Engineer: The binder covers a surface of mixed greasy and charged side chains on a rhodanese domain-containing protein from Butyrivibrio.

The target sequence is MLRFELINSKEMDKYVGNKHAMIIDVRDKTEFNEMHITDAVNIPIEKLEAMYDKMPKDFIYVLYCNGGGTGILAAKELFDRGHITRALLGGINAYDGNYIESE

The starting minibinder, 69 residues long, is MTEEERKANFFEAAFRFLAALGKDLAKDALEDLLSQVERAIRKMKNSPNPNPDLIRRAERVRAKLREIL

In silico complex, binder last:
Amino acid sequence: MLRFELINSKEMDKYVGNKHAMIIDVRDKTEFNEMHITDAVNIPIEKLEAMYDKMPKDFIYVLYCNGGGTGILAAKELFDRGHITRALLGGINAYDGNYIESE
Amino acid sequence: MTEEERKANFFEAAFRFLAALGKDLAKDALEDLLSQVERAIRKMKNSPNPNPDLIRRAERVRAKLREIL
Repeated sequence: MLRFELINSKEMDKYVGNKHAMIIDVRDKTEFNEMHITDAVNIPIEKLEAMYDKMPKDFIYVLYCNGGGTGILAAKELFDRGHITRALLGGINAYDGNYIESE
Repeated sequence: MTEEERKANFFEAAFRFLAALGKDLAKDALEDLLSQVERAIRKMKNSPNPNPDLIRRAERVRAKLREIL
């Protein structure tokens, strides 16, 4: 199993409802409330940066942002700290899967 | 996977995440998650076919969030 991987929408959908994964939306609250991937938890990037060293080890972390850049960077930072991570290629802007919802 | 299985898995993962991380997660993020869970509980209780096990799982996550906050 690759410890750091870029994933597409089909692969992302396999993480929705996976009890061993945590999907993290690193966008701001307004963007999350307007539209997000089902079962994502919103941790804006500035908050996530403060807790890279504190993240629990027993999850696969699946990160996304709007366009993919910030999500990839966060996934790499967690990977460098020993985590298994994935980043959604092209972010939510490129997401064409089955799991979209609003708050 | 069924919608009920997906929701059960989410509540289990959320509980484990909160139990491990606790107060290290920012207060506003905890409050936002609490609001999301409270909305989910209201929707499940008002559904035509309430699932007591799912409601109990969501209530356990809510209790954990209230404990941390």

Analyst: All structures and outcomes here are computed, and none has been tested experimentally. Each trial changes the binder and is compared with the parent sequence, the best design so far.

Engineer: Ala20 rests on the target's Pro56, while Asp32 and Arg39 form salt bridges with its Lys29 and Glu103. Are Ala20Ile, Asp32Glu and Arg39Leu together expected to enhance or reduce affinity?

Analyst: Expected to reduce it sharply. No reliable binding arrangement emerges, and no single replacement can be blamed.

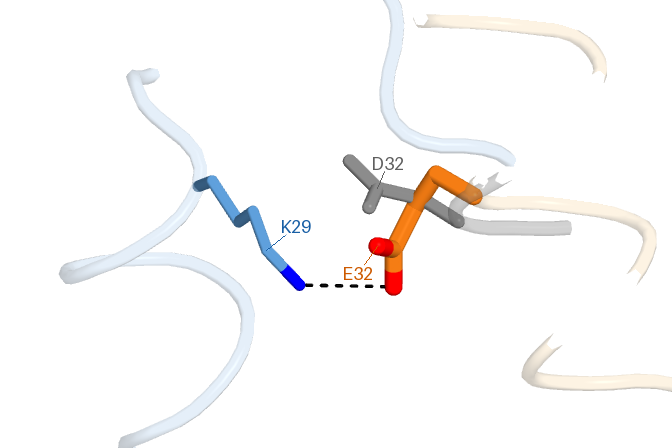
Asp32Glu near Lys29, with the old side chain gray, the new one orange and target residues blue. Each close-up shows one of several predicted models, with close polar atoms joined by dashes; the text goes by what most predictions agree on, which may be fewer bonds.

Engineer: Arg6, in the first helix, touches the target's Val16 and Thr38 and pairs with its Asp39. Is binding lost with Arg6Ala?

Analyst: Yes, predicted binding falls steeply. Alanine only grazes the target's Gly17 and Asp39. The binder's Lys7 takes up the pairing with Asp39, apparently a poor substitute.

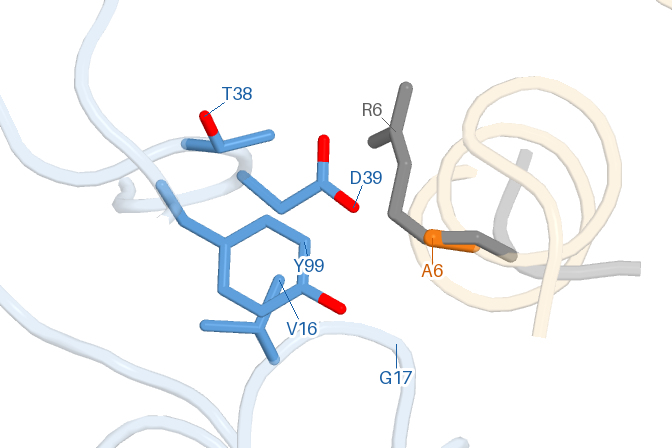
Arg6Ala with the target's Val16, Gly17, Thr38 and Asp39.

Engineer: Asn9 lies against the target's Gly17 and Lys19, hydrogen-bonding to the Gly17 backbone. State whether Asn9Arg is favourable for binding.

Analyst: Unfavourable, as modelled. Arginine keeps both neighbours but loses the hydrogen bond, and its charge may sit poorly beside lysine.

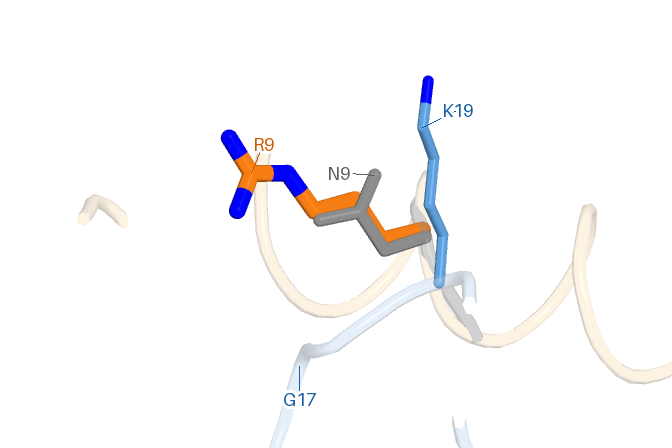
Asn9Arg with the target's Gly17 and Lys19.

Engineer: Arg6 pairs with the target's Asp39, Ala13 touches its Lys19, and Asp24 pairs with its Lys54. How should Arg6His, Ala13Val and Asp24Tyr affect affinity?

Analyst: A large reduction is expected, with no dependable docking. Giving up two charge pairs could explain it, though the effects cannot be separated.

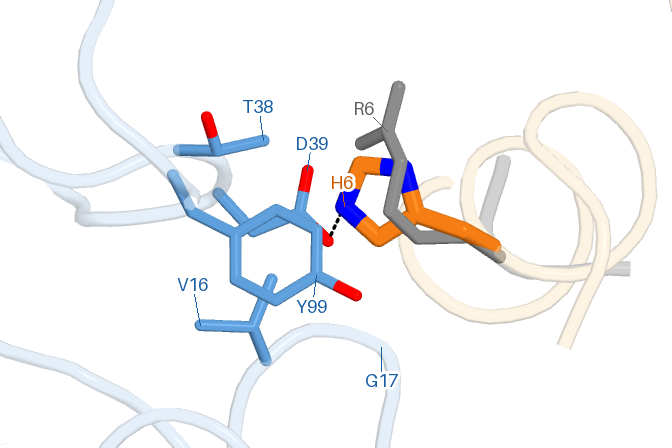
Arg6His with the target's Val16, Thr38 and Asp39.

Engineer: Phe15 has no lasting contact with the target. Is binding lost with Phe15Tyr?

Analyst: No, predicted binding is gained, and Tyr15 enters the parent sequence. It makes no lasting contact either, so the contacts leave the gain unexplained.

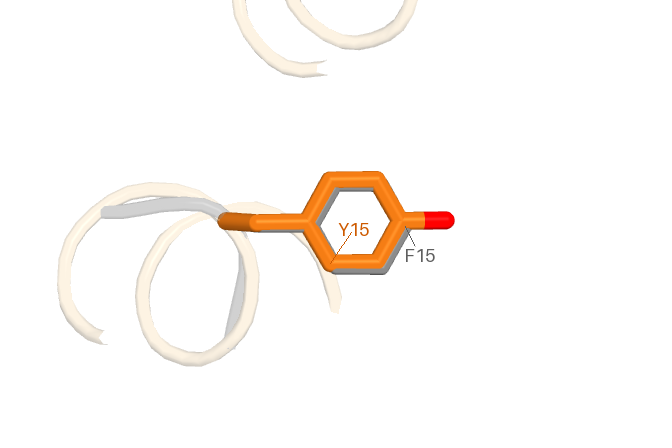
Phe15Tyr, with no target residue close enough to draw.

Engineer: Ala29, in the second helix, brushes the target's Asn42. Is Ala29Gln favourable or unfavourable?

Analyst: Predicted to be unfavourable. Glutamine reaches the target's Lys47, but the binder's Leu25 leaves the target's Ile43. The longer side chain may disturb that hydrophobic packing.

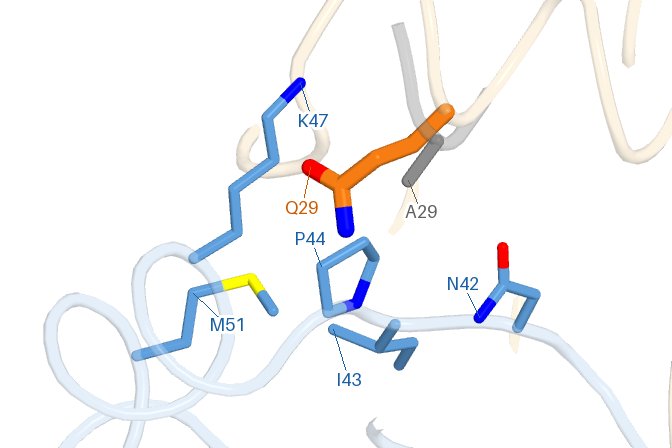
Ala29Gln with the target's Asn42, Ile43 and Lys47.

Engineer: Glu3 skims the target's Tyr99, Arg16 meets its Phe59 and Lys19 backbone, and Leu21 lies against its Met51, Lys54 and Pro56. Are Glu3Asp, Arg16Tyr and Leu21Phe expected to raise or lower affinity?

Analyst: Expected to lower it greatly. The binder has no convincing placement. Two new rings might crowd the interface, but neither is tested alone.

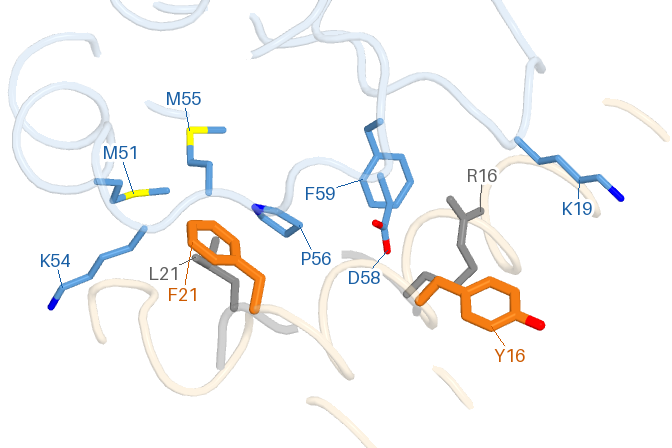
Leu21Phe and Arg16Tyr with the target's Lys19, Met51, Pro56 and Phe59.

Engineer: Asp28 forms a salt bridge with the target's Lys47. Is binding lost with Asp28Glu?

Analyst: Yes, the predicted decline is large. Glu28 still meets Lys47, with a backbone hydrogen bond, but the salt bridge disappears and the binder's Phe17 leaves the target's Ile43. Length seems to matter even when charge is unchanged.

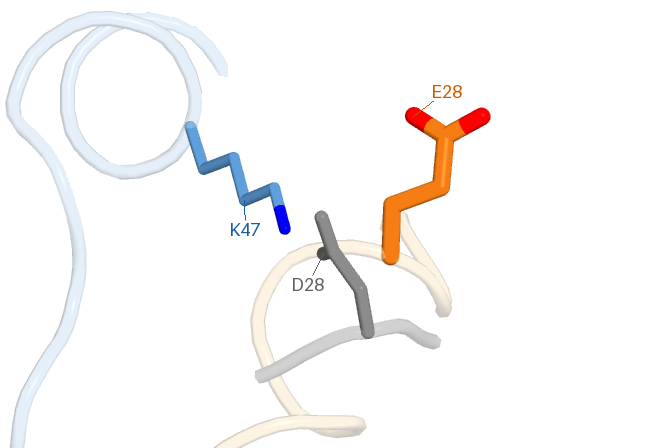
Asp28Glu with the target's Lys47.

Engineer: Phe17 nestles among the target's Met22, Ile43, Met55, Pro56, Phe59 and Tyr61. State whether Phe17Trp is favourable.

Analyst: Strongly unfavourable in the prediction. Tryptophan adds contact with the target's Met51 and a hydrogen bond to Tyr61, yet the binder's Leu21 and Asp24 lose the target's Lys54. The larger ring probably displaces its neighbours.

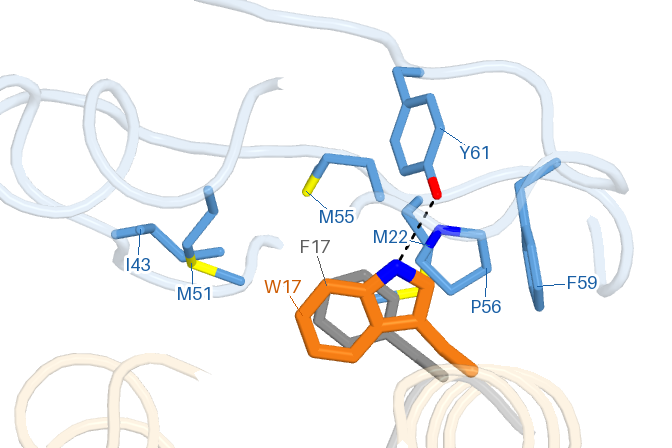
Phe17Trp with the target's Met22, Met51, Phe59 and Tyr61.

Engineer: Asp32 pairs with the target's Lys29. Is Asp32Trp expected to be affinity-enhancing or affinity-reducing?

Analyst: Expected to be strongly reducing. The ring meets the target's Phe32 and Glu103 instead, and the salt bridge between the binder's Asp28 and the target's Lys47 also goes. Packing apparently cannot repay both lost pairs.

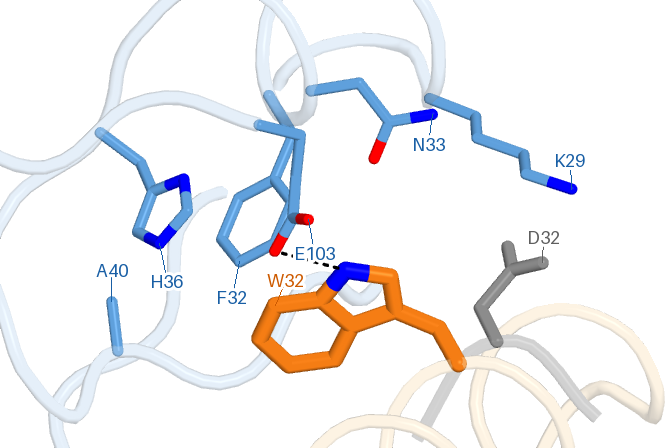
Asp32Trp with the target's Lys29, Phe32 and Glu103.

Engineer: Phe10 touches the target's Asp39, Leu25 its Ile43 and Met51, and Arg39 its Glu103. Is binding lost with Phe10Asp, Leu25Ala and Arg39Ile?

Analyst: Yes, modelled binding drops heavily. Asp10 puts a like charge beside the target's Asp39, Ala25 hardly reaches Met51, and Ile39 loses contact. Repulsion and lost packing may both contribute.

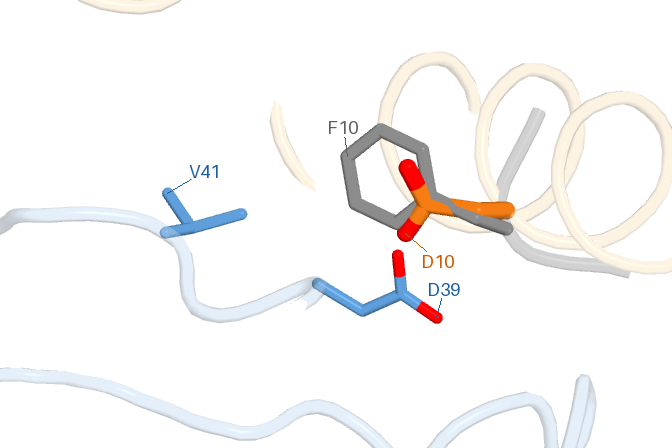
Phe10Asp with the target's Asp39 and Val41.

Engineer: Arg6 lies along the target's Val16, Gly17 and Thr38 and pairs with its Asp39. Is Arg6Glu favourable or unfavourable?

Analyst: Predicted to be very unfavourable. Glutamate keeps most of those neighbours but faces Asp39 with the same charge. Taken with the alanine result, this suggests the position needs its salt bridge.

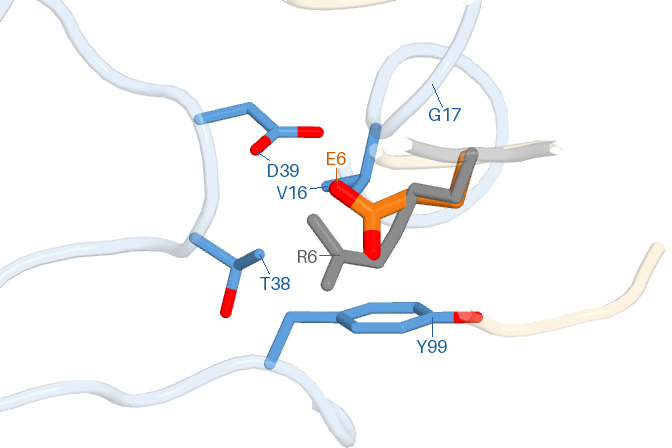
Arg6Glu with the target's Val16, Gly17 and Asp39.

Engineer: Ala13 touches the target's Lys19, Gln36 meets its Glu103 and hydrogen-bonds to its Ala40 backbone, and the binder's own Ala40 has no lasting contact. Should Ala13Gly, Gln36Arg and Ala40Gly enhance or reduce affinity?

Analyst: Expected to enhance it, and all three enter the parent sequence. Arg36 keeps the hydrogen bond, lies against the target's Phe32 and forms salt bridges with its Glu101 and Glu103. Gly13 only skims the target, and Gly40 stays clear. Charge matching is a plausible cause, but the replacements come together.

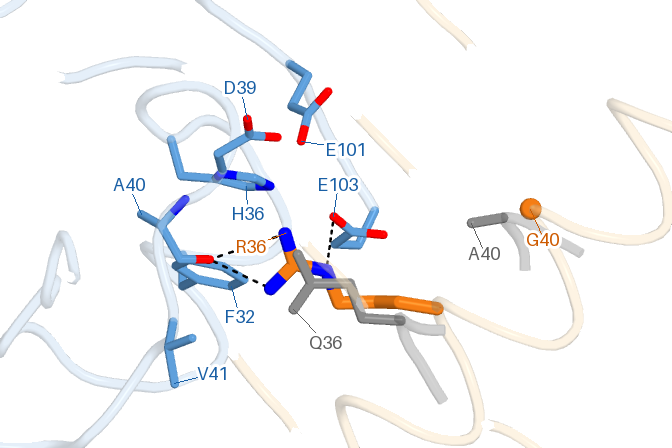
Gln36Arg and Ala40Gly with the target's Phe32, Ala40, Glu101 and Glu103.

Engineer: Phe10 now covers the target's Asp39, Ala40 and Val41. Is binding lost with Phe10Arg?

Analyst: Yes, predicted binding declines. Arginine keeps only Asp39, without forming a salt bridge. The ring's nonpolar packing seems more useful here than an opposite charge.

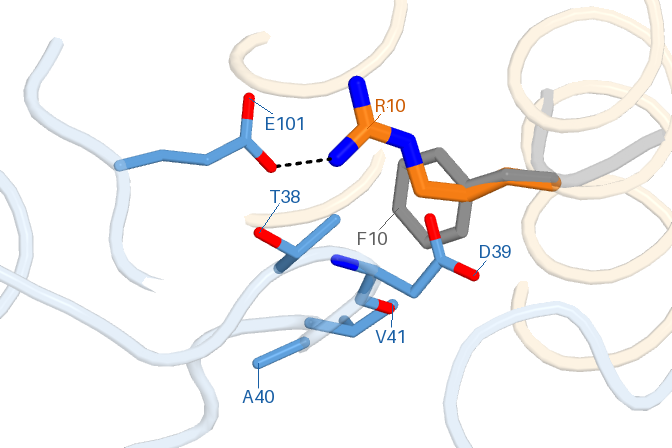
Phe10Arg with the target's Asp39, Ala40 and Val41.

Engineer: Ala26 just grazes the target's Met51. State whether Ala26Trp is favourable.

Analyst: Highly unfavourable, as computed. Tryptophan reaches the target's Ile43, Lys47 and Met51, but the binder's Ala20 and Leu25 lose the target's Pro56 and Lys54, respectively. Its bulk may lever the binder out of position.

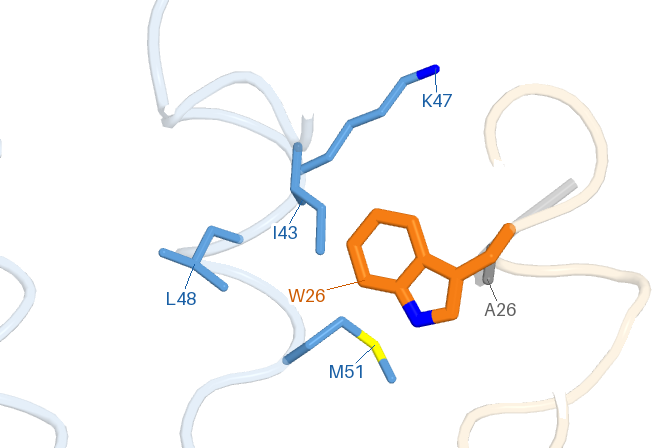
Ala26Trp with the target's Ile43, Lys47 and Met51.

Engineer: Phe17 fills the target's hydrophobic patch, Asp32 pairs with its Lys29, and Arg36 with its Glu101 and Glu103. Are Phe17Asn, Asp32Asn and Arg36His expected to raise or lower affinity?

Analyst: Expected to lower it. Asn17 hydrogen-bonds to the target's Tyr61 but no longer reaches its Ile24, Ile43 or Met55, and positions 32 and 36 lose their salt bridges. Any of these losses could contribute.

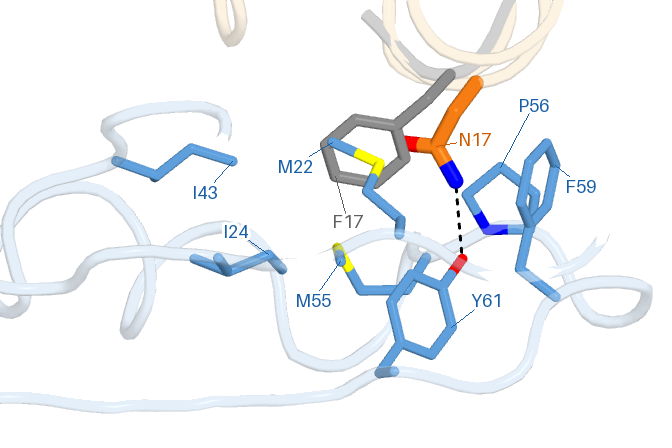
Phe17Asn with the target's Met22, Ile43, Phe59 and Tyr61.

Engineer: Gly13 skims the target's Met22 and Phe59. Is binding lost with Gly13Met?

Analyst: No, predicted binding is preserved, and the parent sequence stays. Methionine settles against both, plus the target's Lys19 and Ala21. There seems to be room here, but little reward for filling it.

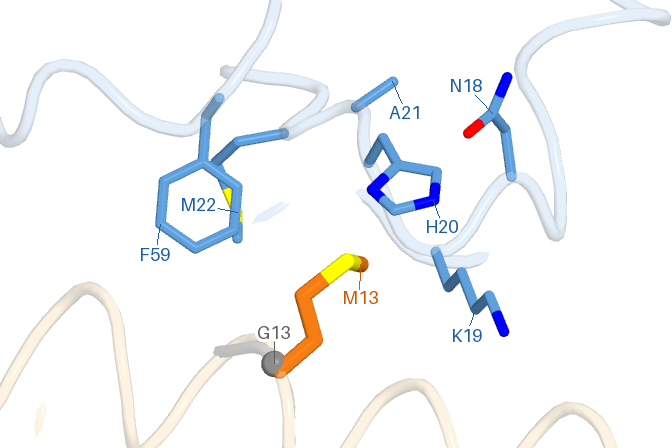
Gly13Met with the target's Lys19, Ala21, Met22 and Phe59.

Engineer: Arg39 forms a salt bridge with the target's Glu103. Is Arg39Gln favourable or unfavourable?

Analyst: Neither; it looks neutral in the prediction and is not kept. Glutamine loses the contact, perhaps harmlessly because the binder's Arg36 also pairs with Glu103.

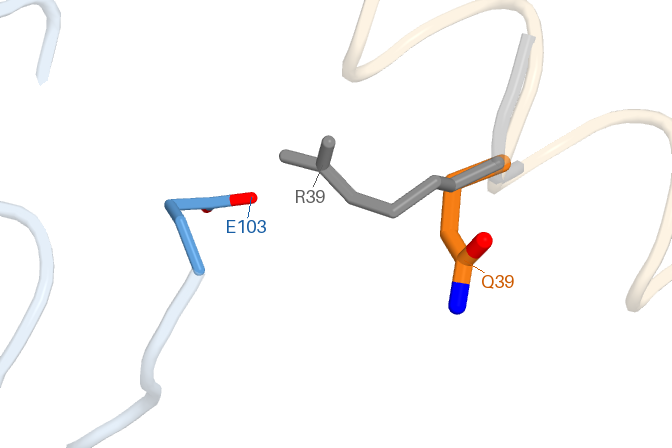
Arg39Gln with the target's Glu103.

Engineer: Gly13 brushes the target's Met22 and Phe59, while Leu65 and Arg66, in the third helix, make no lasting contact. Are Gly13Ala, Leu65Ile and Arg66Lys expected to enhance or reduce affinity?

Analyst: Expected to do neither, so the parent sequence stays. Ala13 lightly touches those residues and Lys19, and the other two remain off the interface. Glycine at 13 therefore seems unnecessary for the earlier gain.

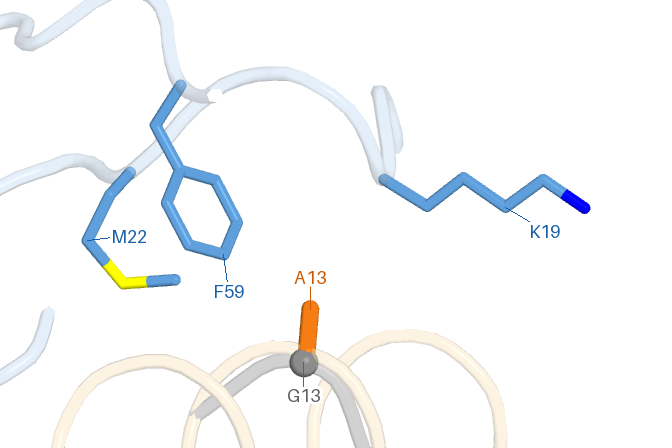
Gly13Ala with the target's Lys19, Met22 and Phe59.

Engineer: Which design is best overall?

Analyst: The one carrying Ala13Gly, Phe15Tyr, Gln36Arg and Ala40Gly. It is predicted to bind far better than the start, with a confidently modelled interface.

Its sequence is MTEEERKANFFEGAYRFLAALGKDLAKDALEDLLSRVERGIRKMKNSPNPNPDLIRRAERVRAKLREIL

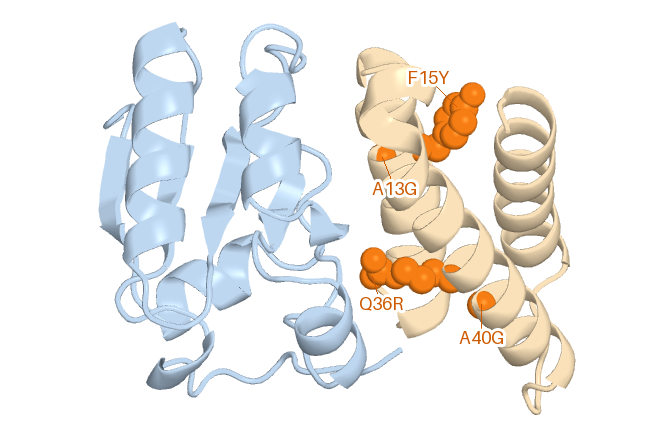
The final complex, with the target pale blue, the binder pale orange and side chains differing from the start as orange spheres.

Engineer: What does this target want from a binder?

Analyst: The predictions favour a closely fitted hydrophobic centre: Phe17 in the patch around the target's Met22, Ile43 and Phe59, Leu21 and Leu25 against its Met51, and Phe10 over its Ala40 and Val41. Around that they favour matched charges, with Arg6 facing the target's Asp39, and short aspartates at 28 and 32 facing its Lys47 and Lys29. Arg36 suits the target's Glu101 and Glu103, though its benefit is not isolated. Asparagine is preferred to arginine at 9, and tyrosine at 15 helps for reasons the contacts do not show.

Binder positions 13 and 39 look tolerant. Avoid acids beside the target's Asp39, tryptophan at binder positions 17, 26 or 32, and longer side chains at 28 or 29. Extra contacts often come at the expense of existing ones.